# Reading a nanobody interface through its mutations

The target is a non-specific lipid-transfer protein from Malvoideae: MFKLINILTILVLLTFSSEIADAAPPCQEVIVSITPCLSFIKGQPDPAPGCCSGAKGLAKQANTKLDRQGICECLKGVLPKIGPYDPKRFPLIAQKCGINTLIPPISATTDCTKV

The starting binder is a nanobody (VHH): AVQLQASGGGFVQPGGSLRLSCAASGFTDGTILSGWFRQAPGKEREFVSAIIESFDVAYYADSVKGRFTISRDNSKNTVYLQMNSLRAEDTATYYCARRRDDGFDNPFTSRDYDVWGQGTQVTVSS

Predicted structure:
Amino acid sequence: MFKLINILTILVLLTFSSEIADAAPPCQEVIVSITPCLSFIKGQPDPAPGCCSGAKGLAKQANTKLDRQGICECLKGVLPKIGPYDPKRFPLIAQKCGINTLIPPISATTDCTKV
Amino acid sequence: AVQLQASGGGFVQPGGSLRLSCAASGFTDGTILSGWFRQAPGKEREFVSAIIESFDVAYYADSVKGRFTISRDNSKNTVYLQMNSLRAEDTATYYCARRRDDGFDNPFTSRDYDVWGQGTQVTVSS
Repeated sequence: MFKLINILTILVLLTFSSEIADAAPPCQEVIVSITPCLSFIKGQPDPAPGCCSGAKGLAKQANTKLDRQGICECLKGVLPKIGPYDPKRFPLIAQKCGINTLIPPISATTDCTKV
Repeated sequence: AVQLQASGGGFVQPGGSLRLSCAASGFTDGTILSGWFRQAPGKEREFVSAIIESFDVAYYADSVKGRFTISRDNSKNTVYLQMNSLRAEDTATYYCARRRDDGFDNPFTSRDYDVWGQGTQVTVSS
């Protein structure tokens, strides 16, 4: 009987399952990327200089549905900390920055399974 | 004009702890980033830690992760760096810095910070 192989197989599977979509950016990276956009989503007429480069960087990392869901869940969880903002300005970032990816409005009620 | 004053450096043995403080004087409204950098003699200034003020989220260089903690007081006029489990390679002059708007690209580079304090020396030696 060789139950040690089964334990090693389970350990390997657990380590692979903890990889959480190698393409999904960590939430701390998402926060860095979108912070230059904060004045815009709060109402300033144009994005600050780093907003478009940050948004483009995120778009390059949002290759799968899991990636997009992860970014959506991150923003949904952290945006309440910044006080009032306009969720409808998130799609406008894509328009103003020339990003082809559709960005939904993001609020506490956004369904991240539909991104 | 905003001025930053770093303090709390000193001599400590390996494994010891220090707490650095960075007090701001003058008008500090609009701060988006608060960070710590360090420079050993003959070396480039390197990133240690930062906090993105809007999200209250901290970032650390890999070399200090798990040992250093960045924090702020309630007024956000003072930023702290708690340094635990100090090592000889932590010996450097430590500088605090701030970015007062969201016009930055990378919070991990010194050039994206527009206000700098004078340094405080940390020496870790047995």

The site is mostly helical. The binder's CDR2 loop meets target Q28 and a largely hydrophobic surface formed by I31, V32, I34, T35, L38, V78, L79 and I82. Its CDR3 loop lies across target V32, T35, P36 and S39, near G50 and S53. Numbering runs sequentially along each chain and follows no antibody scheme.

All structures and binding effects here are computed, so however plausible they look, none has been measured. Each variant is made from the best design so far, called the parent, and compared with it.

## D to N at position 102

Binder D102, in CDR3, rests against target P36 and hydrogen-bonds to S39, including its backbone. Is the asparagine variant predicted to retain, exceed or fall short of the parent's binding?

It falls short, and its position on the target is uncertain. Asparagine keeps the shape but loses the charge, which may weaken the hydrogen bonds to S39.

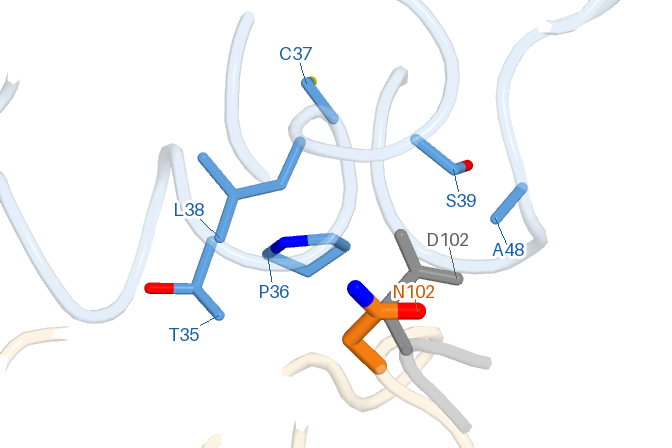
D to N at position 102, with the old side chain gray, the new one orange, and target residues including P36 and S39 blue. Each close-up shows one of several predicted models, with close polar atoms joined by dashes; the text goes by what most predictions agree on, which may be fewer bonds.

## Y to R at position 59

Binder Y59, in CDR2, lies against target Q28 and V32 and hydrogen-bonds to the Q28 backbone. Is arginine likely to strengthen binding?

No, it probably weakens it. No reliable arrangement emerges, but a flexible, charged side chain plausibly covers the nonpolar V32 less well than a ring does.

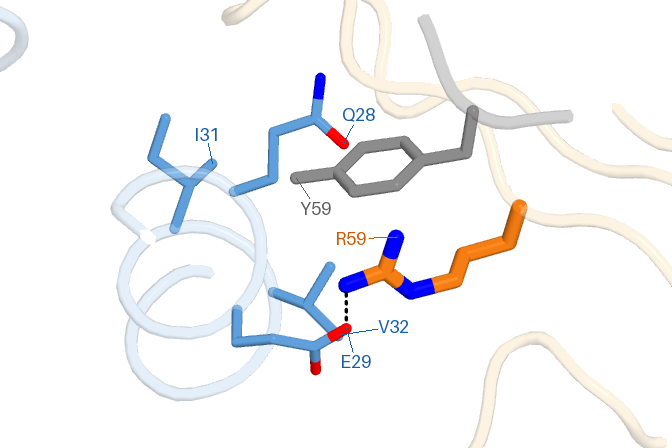
Y to R at position 59, beside target Q28, E29, I31 and V32.

## F to Q at position 55

Binder F55, in CDR2, nestles among target I31, I34, T35, L38, V78, L79 and I82. Does glutamine reduce predicted binding?

Yes, sharply, and the variant cannot be placed with confidence. Burying a polar amide among these mostly aliphatic side chains would cost it hydrogen bonds to water with little in return.

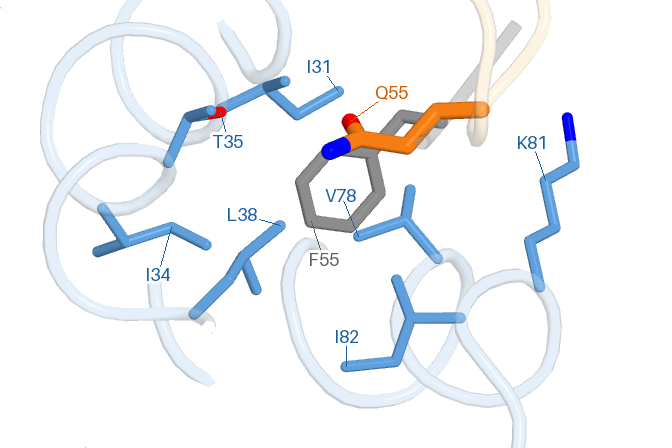
F to Q at position 55, laid onto the parent's pose among target I31, L38, V78 and I82.

## F to Y at position 104, D to I at 105, R to S at 111

In the binder's CDR3, F104 covers target T35 and P36, D105 grazes G50 and S53, and R111 has no steady partner. Should this variant match, beat or trail the parent?

It is predicted to trail it. The binding geometry is unresolved, and the loss cannot be assigned to any one mutation.

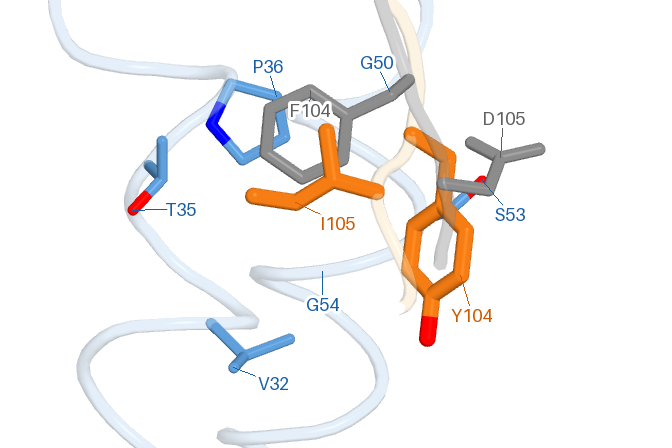
F to Y at position 104 and D to I at 105, near target T35, P36, G50 and S53.

## D to N at position 105

Binder D105 only brushes target G50 and S53. Is asparagine likely to improve binding?

No, it probably weakens it greatly, and no trustworthy pose results. Such faint contacts do not explain so large a loss; an effect on the loop's shape is one possibility.

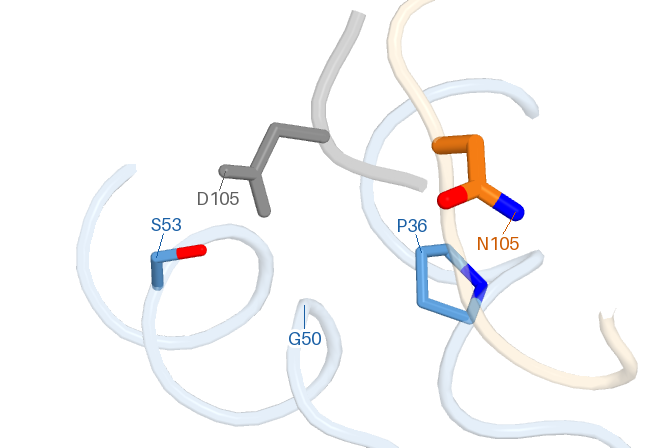
D to N at position 105, laid onto the parent's pose by target P36, G50 and S53.

## S to K at position 54, V to W at 57, Y to L at 59

In the binder's CDR2, S54 skims target L38, K81 and I82, V57 leans on Q28, and Y59 contacts Q28 and V32. Do these mutations lower predicted binding?

Yes, they lower it, leaving the new contacts uncertain. Lysine might repel target K81, tryptophan might crowd the helix, and leucine has no hydroxyl for hydrogen bonding, but these effects cannot be separated.

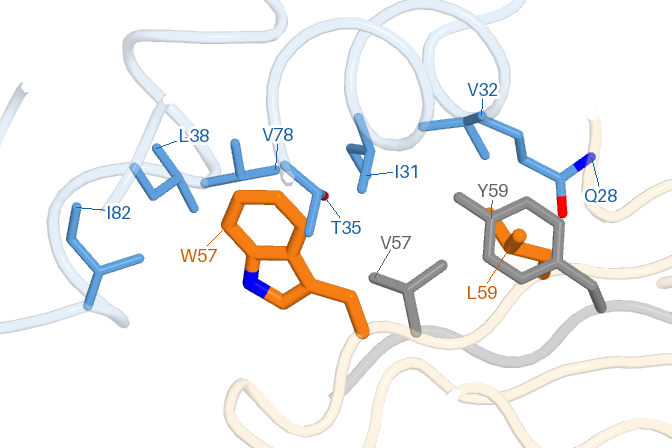
V to W at position 57 and Y to L at 59, with target Q28, I31 and V32.

## F to D at position 104

The ring of binder F104 sits on target T35 and P36. With aspartate there, is binding expected to hold, rise or fall?

It is expected to fall a long way, with no convincing fit to the target. Proline offers a nonpolar face that suits aromatic rings, and a short carboxylate is probably a poor substitute.

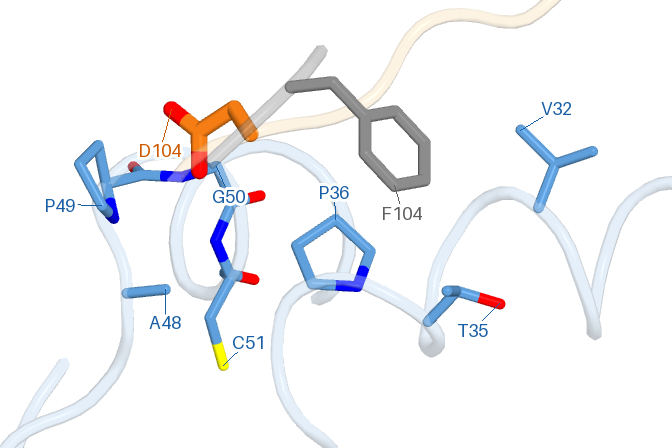
F to D at position 104, laid onto the parent's pose near target T35, P36 and G50.

## A to L at position 58

Binder A58, in CDR2, hydrogen-bonds to target Q28 through its own backbone. Is leucine likely to tighten binding?

No, it probably loosens it, and the complex is poorly defined. A backbone bond gains nothing directly from a larger side chain, and the bulk may disturb its alignment.

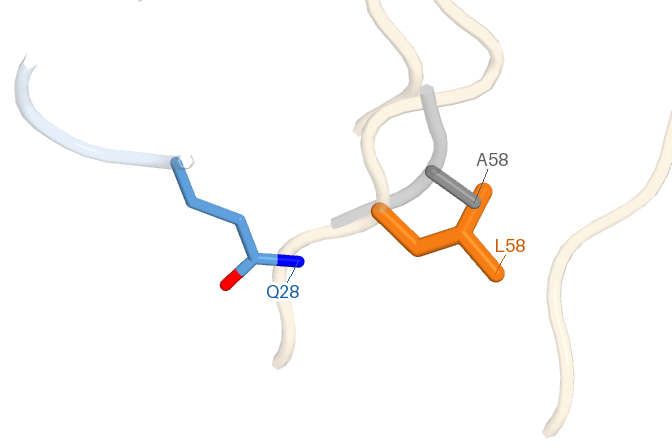
A to L at position 58, next to target Q28.

## I to L at position 32, V to A at 57, Y to F at 59

Binder I32, in CDR1, just reaches target T35. Binder V57 and Y59 both touch target Q28, and Y59 also bonds to its backbone and covers V32. Do these mutations reduce predicted binding?

No, it holds about level, and the parent stays. Binder L32 has no steady contact, A57 meets target I31, and F59 still covers Q28 and V32 without the hydrogen bond. Elsewhere, binder F55 loses target I34 and binder F104 loses P36. The ring at 59 may matter more than its hydroxyl, though the other mutations could be compensating.

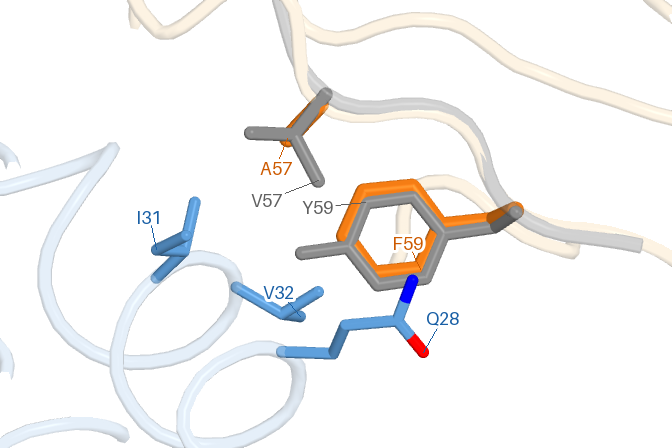
Y to F at position 59 and V to A at 57, beside target Q28, I31 and V32.

## D to T at position 105

Binder D105 sits at the fringe of the interface, by target G50 and S53. Should the threonine variant retain, exceed or fall short of the parent's binding?

It is predicted to fall far short, with no dependable pose. Like asparagine, this small, neutral, polar residue substitutes poorly, and again the contacts do not say why.

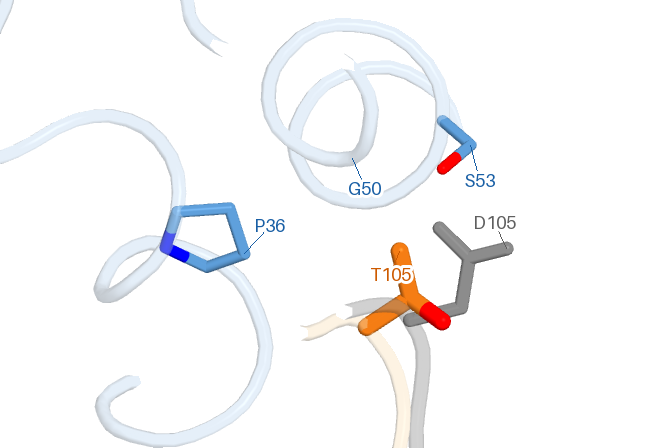
D to T at position 105, laid onto the parent's pose near target P36, G50 and S53.

## S to A at position 54, F to Y at 104, D to F at 105

Binder S54 lightly touches target L38, K81 and I82, while binder F104 covers T35 and P36 and D105 grazes G50 and S53. Is this combination likely to strengthen binding?

Yes, likely, and the variant becomes the parent, carrying all three mutations forward. Binder A54 keeps the same light contacts, but CDR3 rearranges: F105 now covers target V32, T35 and P36, and Y104 moves to S53 and G54. Binder D102 leaves target P36 and S39 to rest on A48 and form a backbone-to-backbone hydrogen bond with G50.

Two neighboring rings may cover more of the site than one can, although this variant alone cannot apportion the credit.

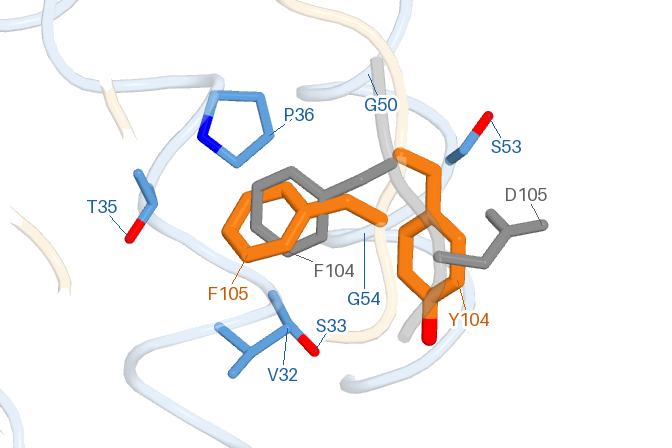
F to Y at position 104 and D to F at 105, with the old binder laid onto the new pose by target V32, T35, P36, S53 and G54.

## A to S at position 58, G to Y at 103, P to F at 107

The backbone of binder A58 bonds to target Q28. In CDR3, G103 skims target P36 and G50, and P107 rests on V32. Do these mutations weaken predicted binding?

Yes, severely, and the binder's placement becomes unclear. Glycine permits unusual backbone angles and proline restricts them, so replacing both with bulky rings may deform CDR3. The serine could also contribute.

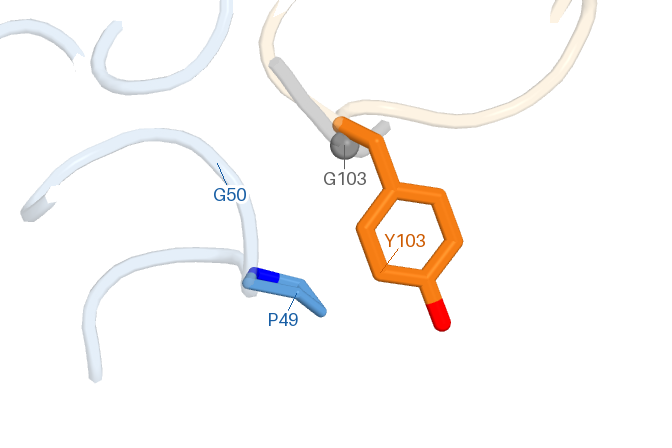
G to Y at position 103, near target P49 and G50.

## V to T at position 57, R to K at 99, D to S at 114

Binder V57 now lies against target I31, while R99 and D114 in CDR3 make no lasting target contact. Is this variant expected to equal, surpass or trail the parent?

It is expected to trail it. Binder T57 still meets target I31, and K99 and S114 remain unengaged. Binder I32 gains target T35, but F55 loses it, and D102 loses A48 and G50. The mutations may act indirectly, by shifting how the loops sit.

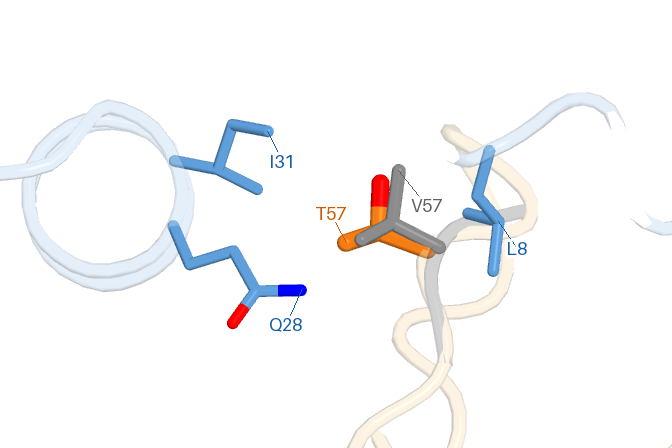
V to T at position 57, with the old binder laid onto the new pose near target L8, Q28 and I31.

## F to V at position 55

Binder F55 spans the hydrophobic patch from target I31 and L38 to V78 and I82. Is valine likely to improve binding?

No, it probably weakens it greatly, and no credible pose remains. Valine is nonpolar but short. Together with the glutamine result, this suggests that the patch needs both hydrophobicity and the reach of a ring.

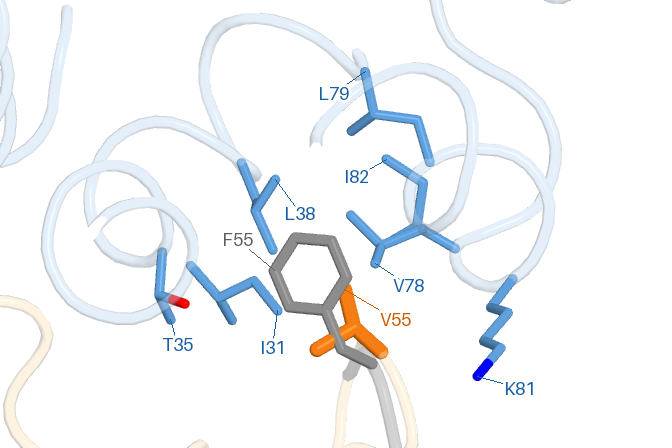
F to V at position 55, among target I31, L38, V78, L79 and I82.

## F to R at position 108

Binder F108, in CDR3, has no consistent contact with the target. Does arginine reduce predicted binding?

No, it increases it, and this variant becomes the parent. R108 has no steady partner either, so contacts do not explain the gain. Arginine may suit a solvent-facing position better, or feel a distant attraction to target E29, but both ideas are conjecture.

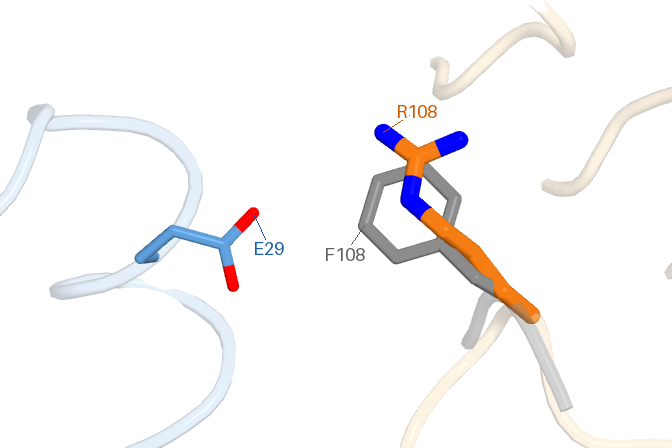
F to R at position 108, with target E29.

## D to N at position 56, Y to H at 104, F to W at 105

Binder D56, in CDR2, grazes target K81. Binder Y104 lies on target S53 and G54, and F105 on V32, T35 and P36. Should this variant retain, exceed or fall short of the parent's binding?

It is predicted to fall far short. Binder N56 has no steady contact, H104 only brushes target S53, and W105 keeps V32 and T35 but loses P36. Binder I52 and Y59 also lose target V32, and A58 loses its bond to Q28. The altered ring sizes may unseat both loops, though no mutation is tested alone.

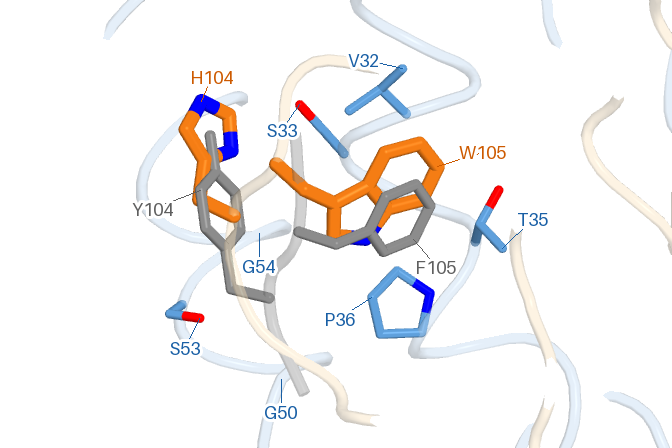
F to W at position 105 and Y to H at 104, near target V32, T35, P36, S53 and G54.

## A to S at position 54

Binder A54 makes glancing contact with target L38, K81 and I82. Is restoring serine likely to strengthen binding?

No, it probably weakens it greatly. S54 keeps those faint contacts and adds one with target T35, which hardly explains the loss. A hydroxyl may be unwelcome beside the hydrophobic patch. Because this mutation stands alone, it shows that alanine matters to the parent's predicted binding.

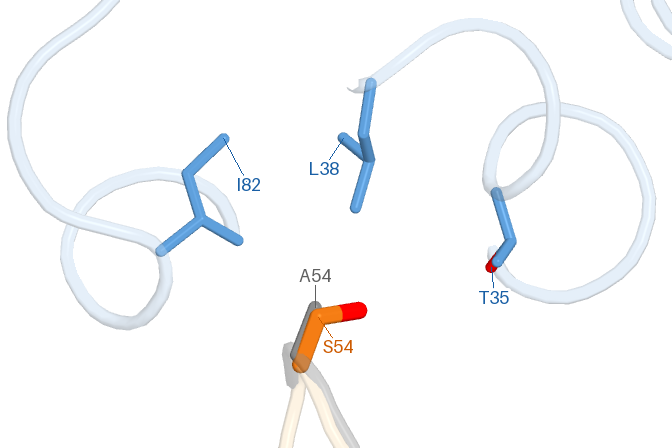
A to S at position 54, beside target T35, L38 and I82.

## The resulting design and what the target favors

The best design carries S to A at position 54, F to Y at 104, D to F at 105 and F to R at 108. It is predicted to bind far better than the starting nanobody, with moderate confidence in the modelled interface.

Its sequence is: AVQLQASGGGFVQPGGSLRLSCAASGFTDGTILSGWFRQAPGKEREFVSAIIEAFDVAYYADSVKGRFTISRDNSKNTVYLQMNSLRAEDTATYYCARRRDDGYFNPRTSRDYDVWGQGTQVTVSS

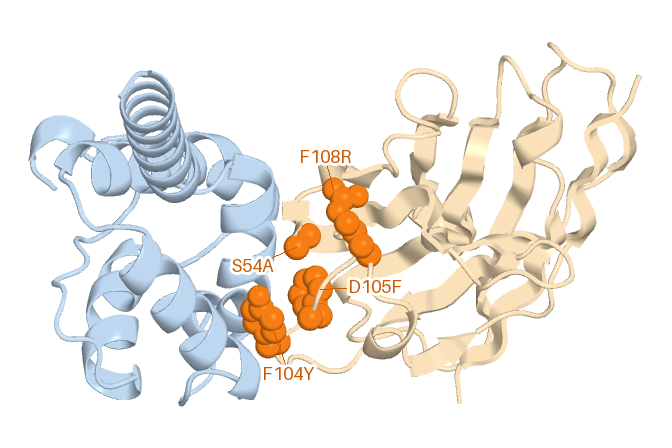
The whole final complex, with the target pale blue, the binder pale orange, and side chains that differ from the start as orange spheres.

In the binder's CDR2, the predictions favor phenylalanine at 55 to fill the target's hydrophobic patch, with alanine preferred to serine beside it at 54. They favor alanine at 58, whose backbone bonds to target Q28, and an aromatic ring at 59 over Q28 and V32. Binder I52 and V57 add nonpolar contact around target I31.

In CDR3, they favor F105 over target V32, T35 and P36, paired with Y104 over S53 and G54. Binder D102 meets target A48 and G50, and P107 rests on V32. Arginine is preferred to phenylalanine at 108, despite making no steady contact.

The predictions argue against shortening the ring at binder position 55 or making it polar, against arginine at 59 or aspartate at 104, and against bulk at 58 or small neutral polar residues at 105. More tentatively, since the mutations come in groups, they also discourage putting large rings in place of G103 and P107 or resizing the aromatic pair at 104 and 105.